Scientist: The surface this minibinder covers is a patch of helices and loops on a Lachnospiraceae hydrolase, where glutamates and lysines lie among nonpolar side chains. The binder meets it with two helices and adjoining loops.

The target sequence is MHIKLEDSIAMFIDYQEKLVPAIHNHEQIIQKATQLLTGLKTVGCPVIFTQQYTKGLGMTVPELVELEDEFQYFEKITYSCLDTEEIKKELEKQNKKTVILAGLETHICVMQTARDLIASGYQVCIVADCVGSRTEFNYQVGMERMKQEGVYVTSVESVLFELLVKAGTPEFKTISKLIK

The starting binder is GDDDTEEEKKAKKKLLAEFLKVRAKYIELYYKYYNLALSLSDYKKDKNGKYFYDGKEVSADKFIILAAIEKDFEIWKKKNKKLRKEAHAVGVIV

Predicted starting complex, target first:
């Protein structure tokens, strides 16, 4: 599979203020998520955000919110994003073949969304350094289950260079400085 | 980049320092705004501008404070975005 810019949309799932501090390795995960988001915006890949029960878990962390011109998100109480009609309809409207997944938790909302995206006919890749769970064990369980469902595994650097295709562009220069 | 003059390096350091200062204020107001906004999410406003909690009328004071914080937050959000864009334009990726 080749992850192409014109066929891709990214989902940033539940990077929320009250969930993040409980996540194993959360400081590095948020750093990688900001790199991913900056890179995706640089190349023009569309991005949507979700928030689980915002009243209880808070807003998406400011490290990500500040990178958006007009931060917007979809509210949900479902674990799979596809069980929330508004999100399902937005993905259908965007009409992309490939979904690039980042977010929390790897073994719950991220895994269940990936499962349902695969079942709905999407190509799905998971950005492994941008996902996390409260324990390393559950991170690994979620990653293994997603591989079993047919999800492709990538990283921030790998996916951004795949979307870039070639060196020598302004976008390449920005992304190269970002990930150094 | 590697070709930067000493003048350019100095300007980039100054821009980065200015950005971090603005970003710190943005983050402060981000939490101030959203913490208050979420704490008021169960309140209701009627068509006459009166506020209710659990069916009982309450003071508008917290909502007046929220509106003032929102104005400050929007100002610093715009400053943060502007400086980030300026930094990116000269190769300082933040």
């Amino acid at each position: 599979m080749h992850i192409k810019l014109e066929d891709s949309i990214a989902m940033f799932i539940d990077y929320q203020e009250k969930l993040v501090p409980a996540i194993h390795n959360h400081e590095q995960i948020i750093q990688k998520a900001t790199q991913l988001l900056t890179g995706l915006k640089t190349v023009g890949c569309p991005v949507i955000f979700t928030q689980q029960y915002t009243k209880g878990l808070g807003m998406t962390v400011p490290e990500l919110v500040e990178l958006e011109d007009e931060f917007q998100y979809f509210e949900k109480i479902t674990y799979s994003c596809l069980d929330t009609e508004e999100i399902k309809k937005e993905l259908e409207k965007q009409n992309k073949k490939t979904v690039i997944l980042a977010g929390l938790e790897t073994h719950i909302c991220v895994m269940q969304t990936a499962r349902d995206l695969i079942a709905s006919g999407y190509q799905v890749c998971i950005v492994a350094d941008c996902v996390g769970s409260r324990t390393e064990f559950n991170y690994q369980v979620g990653m293994e289950r997603m591989k079993q469902e047919g999800v492709y595994v990538t990283s921030v650097e790998s996916v951004l260079f795949e979307l870039l295709v070639k060196a020598g562009t302004p976008e390449f220069k920005t992304i190269s400085k970002l990930i150094k | 980049g590697d070709d930067d003059t000493e003048e350019e390096k100095k300007a980039k350091k100054k821009l980065l320092a200015e950005f971090l200062k603005v970003r710190a204020k943005y983050i402060e107001l981000y939490y101030k705004y959203y913490n208050l906004a979420l704490s008021l999410s169960d309140y209701k406003k009627d068509k006459n501008g009166k506020y209710f909690y659990d069916g009982k009328e309450v003071s508008a004071d917290k909502f007046i404070i929220l509106a003032a914080i929102e104005k400050d937050f929007e100002i610093w959000k715009k400053k943060n975005k502007k400086l980030r864009k300026e930094a990116h334009a000269v190769g300082v990726i933040v």

How do they fit together?

Colleague: Every structure and binding effect here is a computational prediction, with no experimental measurement behind it. The target's Glu66 is surrounded by the binder's Arg23 and Tyr26 from the first helix and Asn80 and Arg84 from the second, with both arginines forming salt bridges. More of the first helix lies along the target's Pro62, Met59 and Thr54, while the binder's tail reaches the helix carrying target Thr174, Lys177 and Leu178. Each design is compared with the reference, meaning the best binder so far.

Scientist: What happens when the binder takes the mutations Tyr30 to Ser and Ile93 to Val?

Colleague: The pair is predicted to weaken binding. Tyr30, in the first helix, hydrogen bonds to the target's Glu17 and Thr60 backbone and rests against Pro62 and Val65. The mutant adopts a different pose, with Ser30 bonding to the backbone of target Lys18 and Ala22 and touching Pro21 and Ala22. In the tail, Val93 loses the isoleucine's hold on target Thr174, Lys177 and Leu178. Both side chains shrink, and either loss could be responsible.

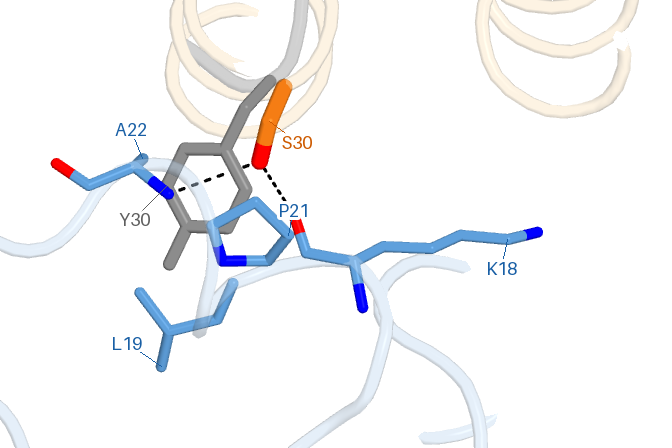
Tyr30 to Ser near target Lys18, Leu19, Pro21 and Ala22, with the old binder overlaid on the new pose, the old side chain gray, the new one orange and target residues blue. In every panel, a dashed line is a polar contact in that particular model; the description keeps to bonds found in a majority of the models.

Scientist: What about Ala87 to Leu with His88 to Phe, in the second helix?

Colleague: Predicted affinity increases, and this design becomes the reference. His88 only grazes the target's Thr38, whereas Phe88 settles against target Thr174. A nonpolar ring plausibly suits the threonine's methyl group. Position 87 has no lasting contact as either alanine or leucine, but it could act within the binder, so the credit belongs to the pair.

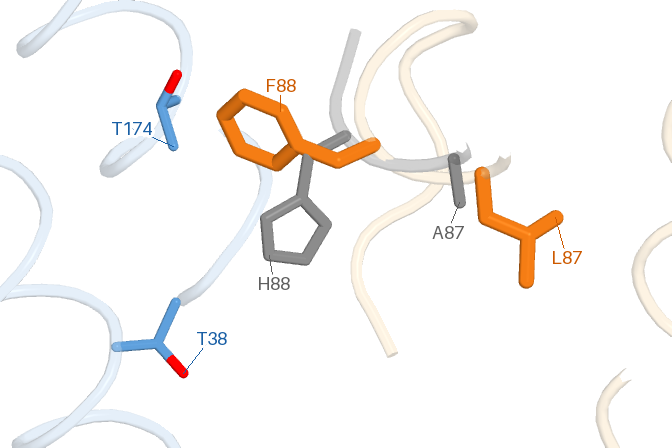
His88 to Phe and Ala87 to Leu, with target Thr38 and Thr174.

Scientist: On that background, how do Tyr31 to His and Ser41 to Gln fare?

Colleague: Predicted binding is about the same, so neither is kept. Both sit in the first helix. Tyr31 lies against the target's Glu17 and Pro62, and histidine exchanges that packing for a hydrogen bond to Glu17. Gln41 makes fuller contact with target Lys55, which serine hardly reaches. The changes may offset each other, or each may matter little.

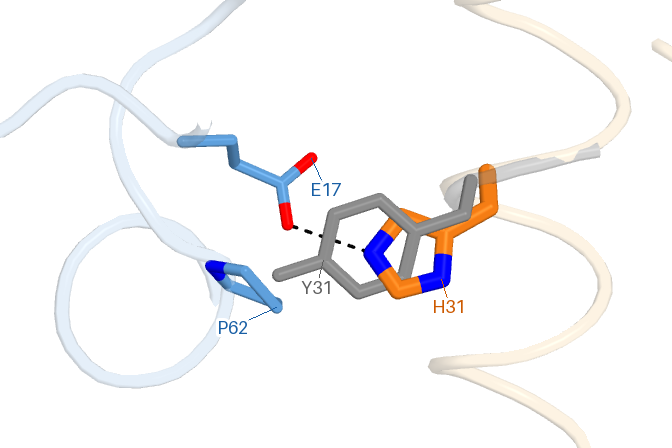
Tyr31 to His, with target Glu17 and Pro62.

Scientist: And Tyr31 to Arg by itself?

Colleague: That mutation is predicted to strengthen binding. Arginine gives up the contact with target Pro62, but it still lies along Glu17 and now forms a salt bridge with it. Pairing a positive charge with that carboxylate is the likely benefit. Arg31 joins Leu87 and Phe88 in the reference.

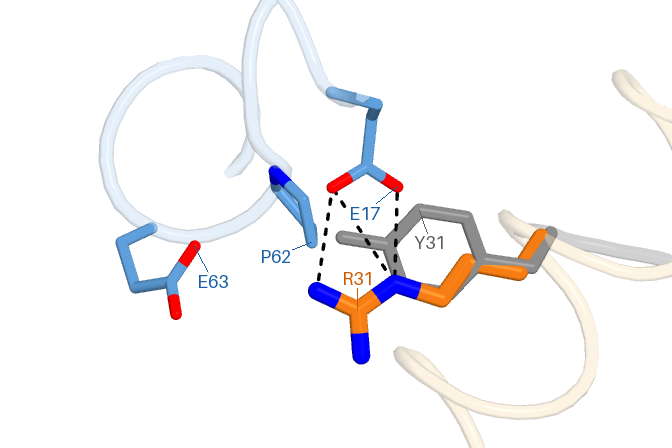
Tyr31 to Arg, with target Glu17, Pro62 and Glu63.

Scientist: What comes of Tyr30 to Phe together with Arg31 to Gln?

Colleague: Predicted affinity decreases sharply, and the binder can no longer be placed reliably. In the reference, Tyr30 nestles among the target's Met59, Pro62 and Val65 and hydrogen bonds to the Thr60 backbone. Phenylalanine lacks the hydroxyl for that bond, and glutamine lacks the charge for the salt bridge to target Glu17. Either loss may contribute, but this design cannot separate them.

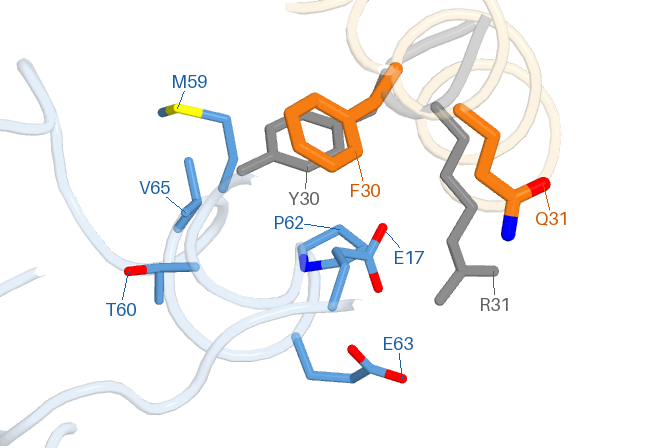
Tyr30 to Phe and Arg31 to Gln, superimposed on the reference pose, with target Glu17, Met59, Thr60, Pro62, Glu63 and Val65.

Scientist: Suppose the mutations are Ala67 to Asp and Gly91 to Asp?

Colleague: The design is level with the reference by the score, and the reference stays. Position 67, in the second helix, has no persistent target contact before or after. In the tail, Gly91 just brushes target Lys177, while Asp91 leans on it and forms a salt bridge. That brings no evident net gain, perhaps because pairing charges also costs them some favorable contact with water.

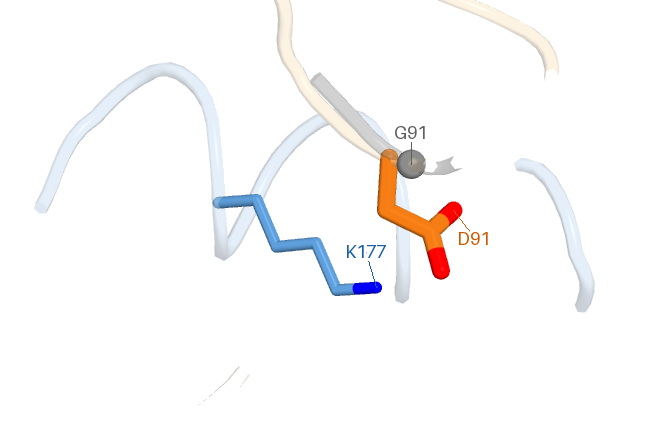
Gly91 to Asp, with target Lys177.

Scientist: Back in the first helix, what do Arg23 to Lys and Ile27 to Met do?

Colleague: They leave predicted affinity essentially unchanged and are not carried forward. Lysine preserves the packing and salt bridge with target Glu66. Methionine keeps the isoleucine's contact with target Pro62 and extends to Glu63 and Glu66. Elsewhere, binder Arg31 gains contact with target Pro62 and a salt bridge to Glu63, while binder Phe88 comes off target Thr174. The gains and the loss may balance.

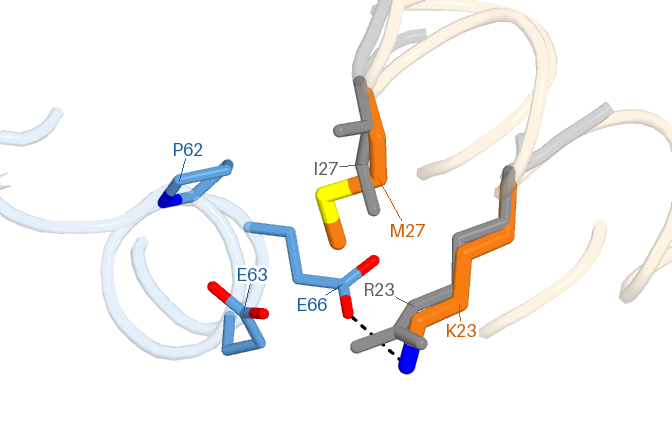
Ile27 to Met and Arg23 to Lys, with target Pro62, Glu63 and Glu66.

Scientist: How does Tyr26 to Phe with Arg31 to Gly compare?

Colleague: It is inferior by the score. Phe26 rests against target Glu66 as the tyrosine does, but glycine has no side chain to maintain the packing or salt bridge with target Glu17. Binder Tyr30 picks up contact with Glu17, apparently without making up the difference. The contacts point toward position 31, where glycine could also loosen the helix, though this pair alone cannot establish that.

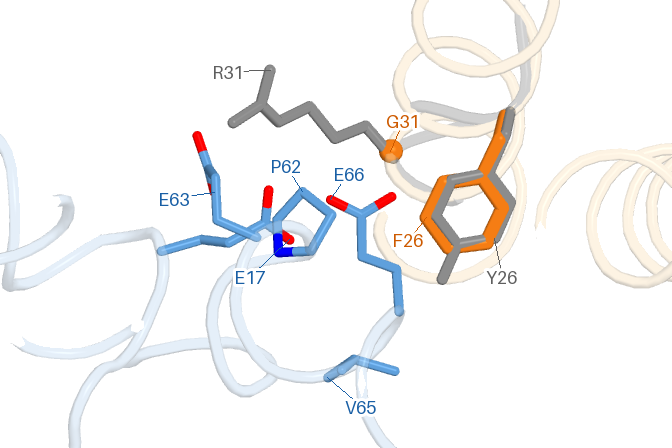
Tyr26 to Phe and Arg31 to Gly, with target Glu17, Pro62, Glu63, Val65 and Glu66.

Scientist: What is the result of Ser41 to Tyr plus Arg84 to His?

Colleague: Together they are predicted to weaken binding greatly. The pose is too uncertain to assign new contacts. In the reference, Arg84 stretches over the target's Glu66 and Leu67 and pairs with the Glu66 charge, a role that the shorter, mostly neutral histidine would probably fill poorly. Tyrosine also adds bulk near target Lys55, so the cause remains ambiguous.

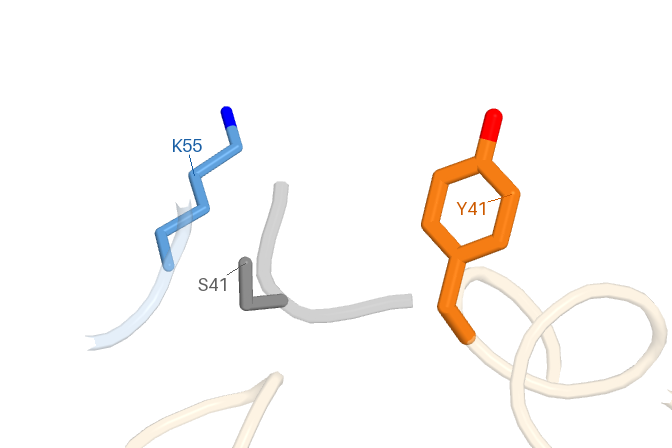
Ser41 to Tyr, superimposed on the reference pose, with target Lys55.

Scientist: And Tyr26 to Ile combined with Tyr30 to Leu?

Colleague: This design is far inferior by the score, with no dependable placement on the target. It removes the ring lying against target Glu66 and the ring seated among Met59, Pro62 and Val65, along with the hydrogen bond to the target's Thr60 backbone. Both replacements are hydrophobic, which suggests that hydrophobicity alone is insufficient at one or both positions.

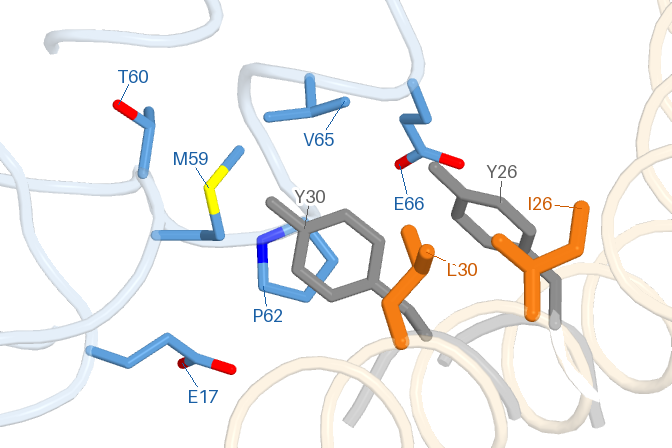
Tyr30 to Leu and Tyr26 to Ile, superimposed on the reference pose, with target Glu17, Met59, Thr60, Pro62, Val65 and Glu66.

Scientist: What does Ile27 to Arg do alone?

Colleague: Predicted affinity hardly moves, so isoleucine stays. Arg27 touches the target's Pro62 and Glu63 and forms a salt bridge to Glu66, and binder Arg31 gains contact with Pro62. However, the binder's Arg23 loses its salt bridge to Glu66, and Asn80 loses its hydrogen bond there. The new arginine seems to displace existing partners of an already well served glutamate.

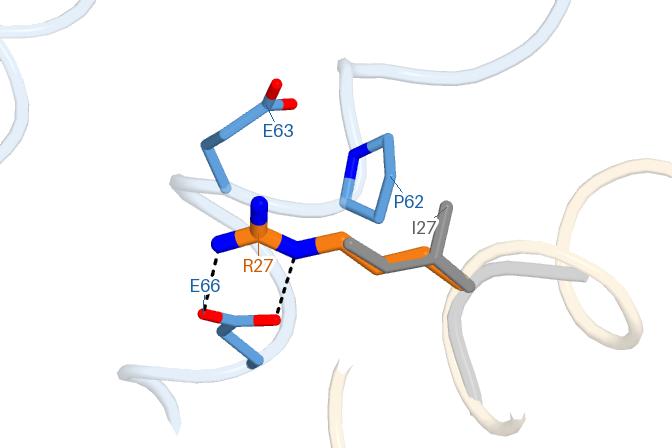
Ile27 to Arg, with target Pro62, Glu63 and Glu66.

Scientist: How about Arg84 to Trp?

Colleague: There is a large decrease in predicted affinity. Tryptophan keeps neither the salt bridge to target Glu66 nor the packing against Glu66 and Leu67, and it finds no stable substitute. The pose shifts, separating binder Leu38 from target Gly58, binder Lys81 from the target's Asp69 backbone, and binder Ile93 from target Thr174. Since one mutation does all this, the long, charged arginine probably helps position the whole binder.

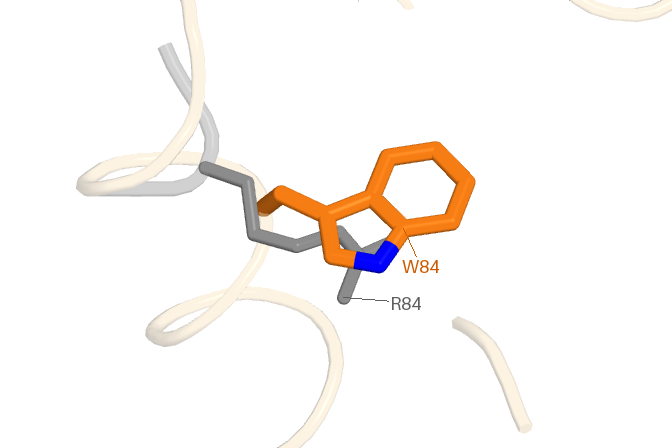
Arg84 to Trp, with the old binder overlaid on the new pose.

Scientist: In the tail, what follows from Ile93 to Trp?

Colleague: It is predicted to weaken binding. Isoleucine fits against the target's Thr174, Lys177 and Leu178. Tryptophan retains only Leu178 of those, reaching instead to target Thr34, Thr38 and Leu67. The contacts alone do not explain why that trade is unfavorable, though a medium-sized branched side chain may fit the original spot better.

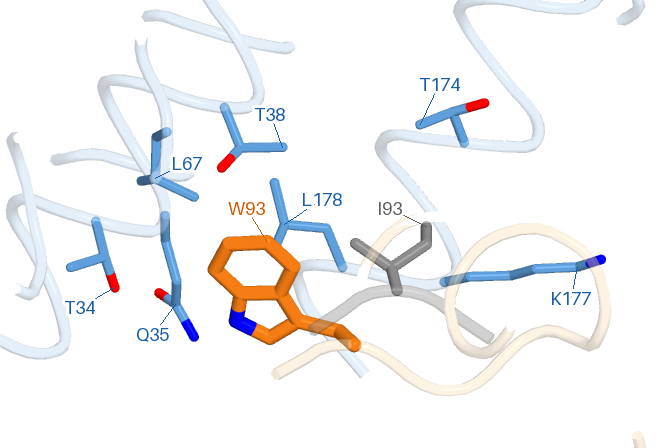
Ile93 to Trp, with target Thr34, Gln35, Thr38, Leu67, Thr174, Lys177 and Leu178.

Scientist: What if Tyr26 to Phe is the only mutation?

Colleague: Binding is predicted to stay much the same, and the reference is retained. Either ring lies against target Glu66, so the hydroxyl appears dispensable here. This also supports Arg31 to Gly as the cause of the decline when those mutations are combined.

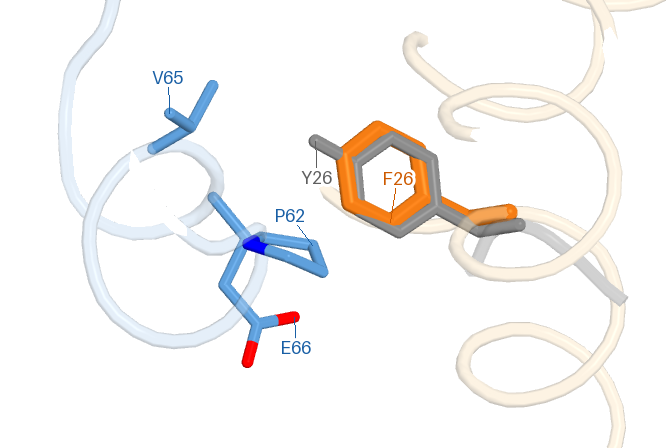
Tyr26 to Phe, with target Pro62, Val65 and Glu66.

Scientist: Where does Ile27 to Phe stand?

Colleague: It roughly ties with the reference by the score and is not adopted. The ring covers the target's Glu63 and Glu66 as well as Pro62, and binder Arg31 adds contact with Pro62 and a salt bridge to Glu63. Meanwhile, binder Tyr26 leaves target Glu66, and binder Phe88 leaves target Thr174. Again, a larger residue at 27 appears to redistribute contacts without a net benefit.

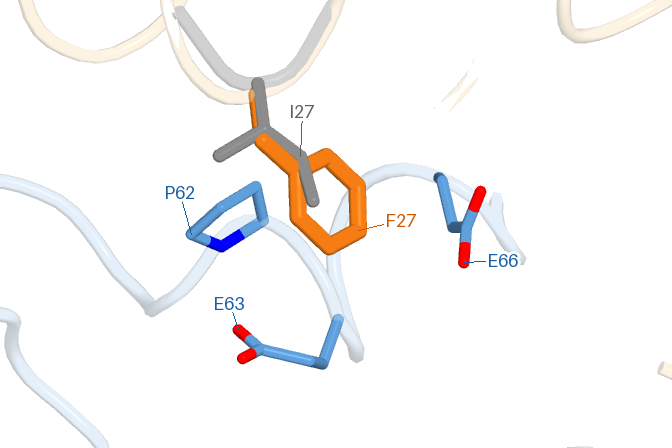
Ile27 to Phe, with target Pro62, Glu63 and Glu66.

Scientist: And Tyr34 to Phe with Lys79 to Arg?

Colleague: No appreciable change in affinity is predicted, so neither is kept. In the first helix, Phe34 sits against target Met59 just as tyrosine does, suggesting that the ring supplies that contact. Position 79, in the second helix, does not consistently engage the target with either side chain.

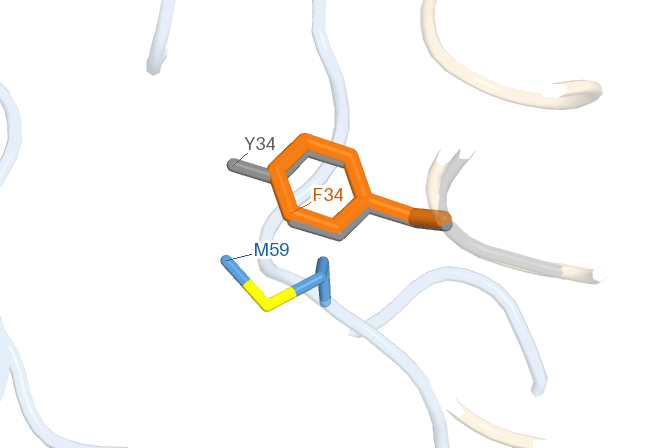
Tyr34 to Phe, with target Met59.

Scientist: Which design is best overall?

Colleague: The one carrying Tyr31 to Arg, Ala87 to Leu and His88 to Phe. It is far superior to the starting binder by the score, and its interface is modelled with confidence.

Its sequence is GDDDTEEEKKAKKKLLAEFLKVRAKYIELYRKYYNLALSLSDYKKDKNGKYFYDGKEVSADKFIILAAIEKDFEIWKKKNKKLRKELFAVGVIV

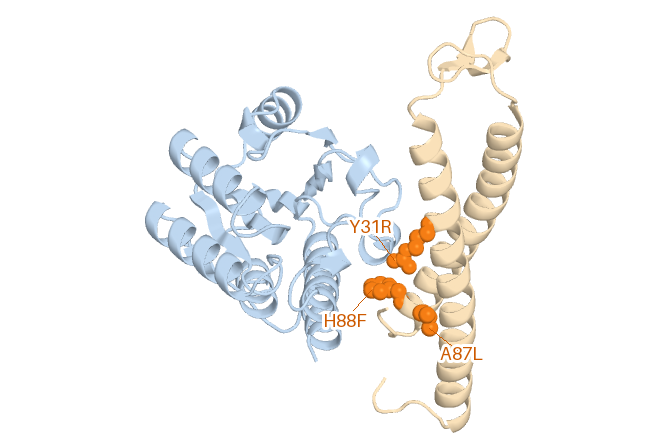
The whole final complex, with the target pale blue, the binder pale orange and side chains that differ from the start as orange spheres.

Scientist: What does this target want from a binder, then?

Colleague: The predictions favor arginine at binder position 31, facing target Glu17, and at 84, facing target Glu66. They favor keeping Tyr30, with its ring on the target's nonpolar patch and its hydroxyl at the Thr60 backbone, although every replacement there comes with a second mutation. Toward the target's Thr174 helix, they favor Ile93 and the nonpolar Phe88, the latter together with Leu87. Binder positions 26 and 34 accept tyrosine or phenylalanine, and 27 tolerates methionine, arginine or phenylalanine without gain.

The predictions argue against glycine at 31 and tryptophan at 84 or 93, and they show no advantage in crowding another positive charge around target Glu66. They favor additions that suit the local chemistry while leaving the rest of the interface in place.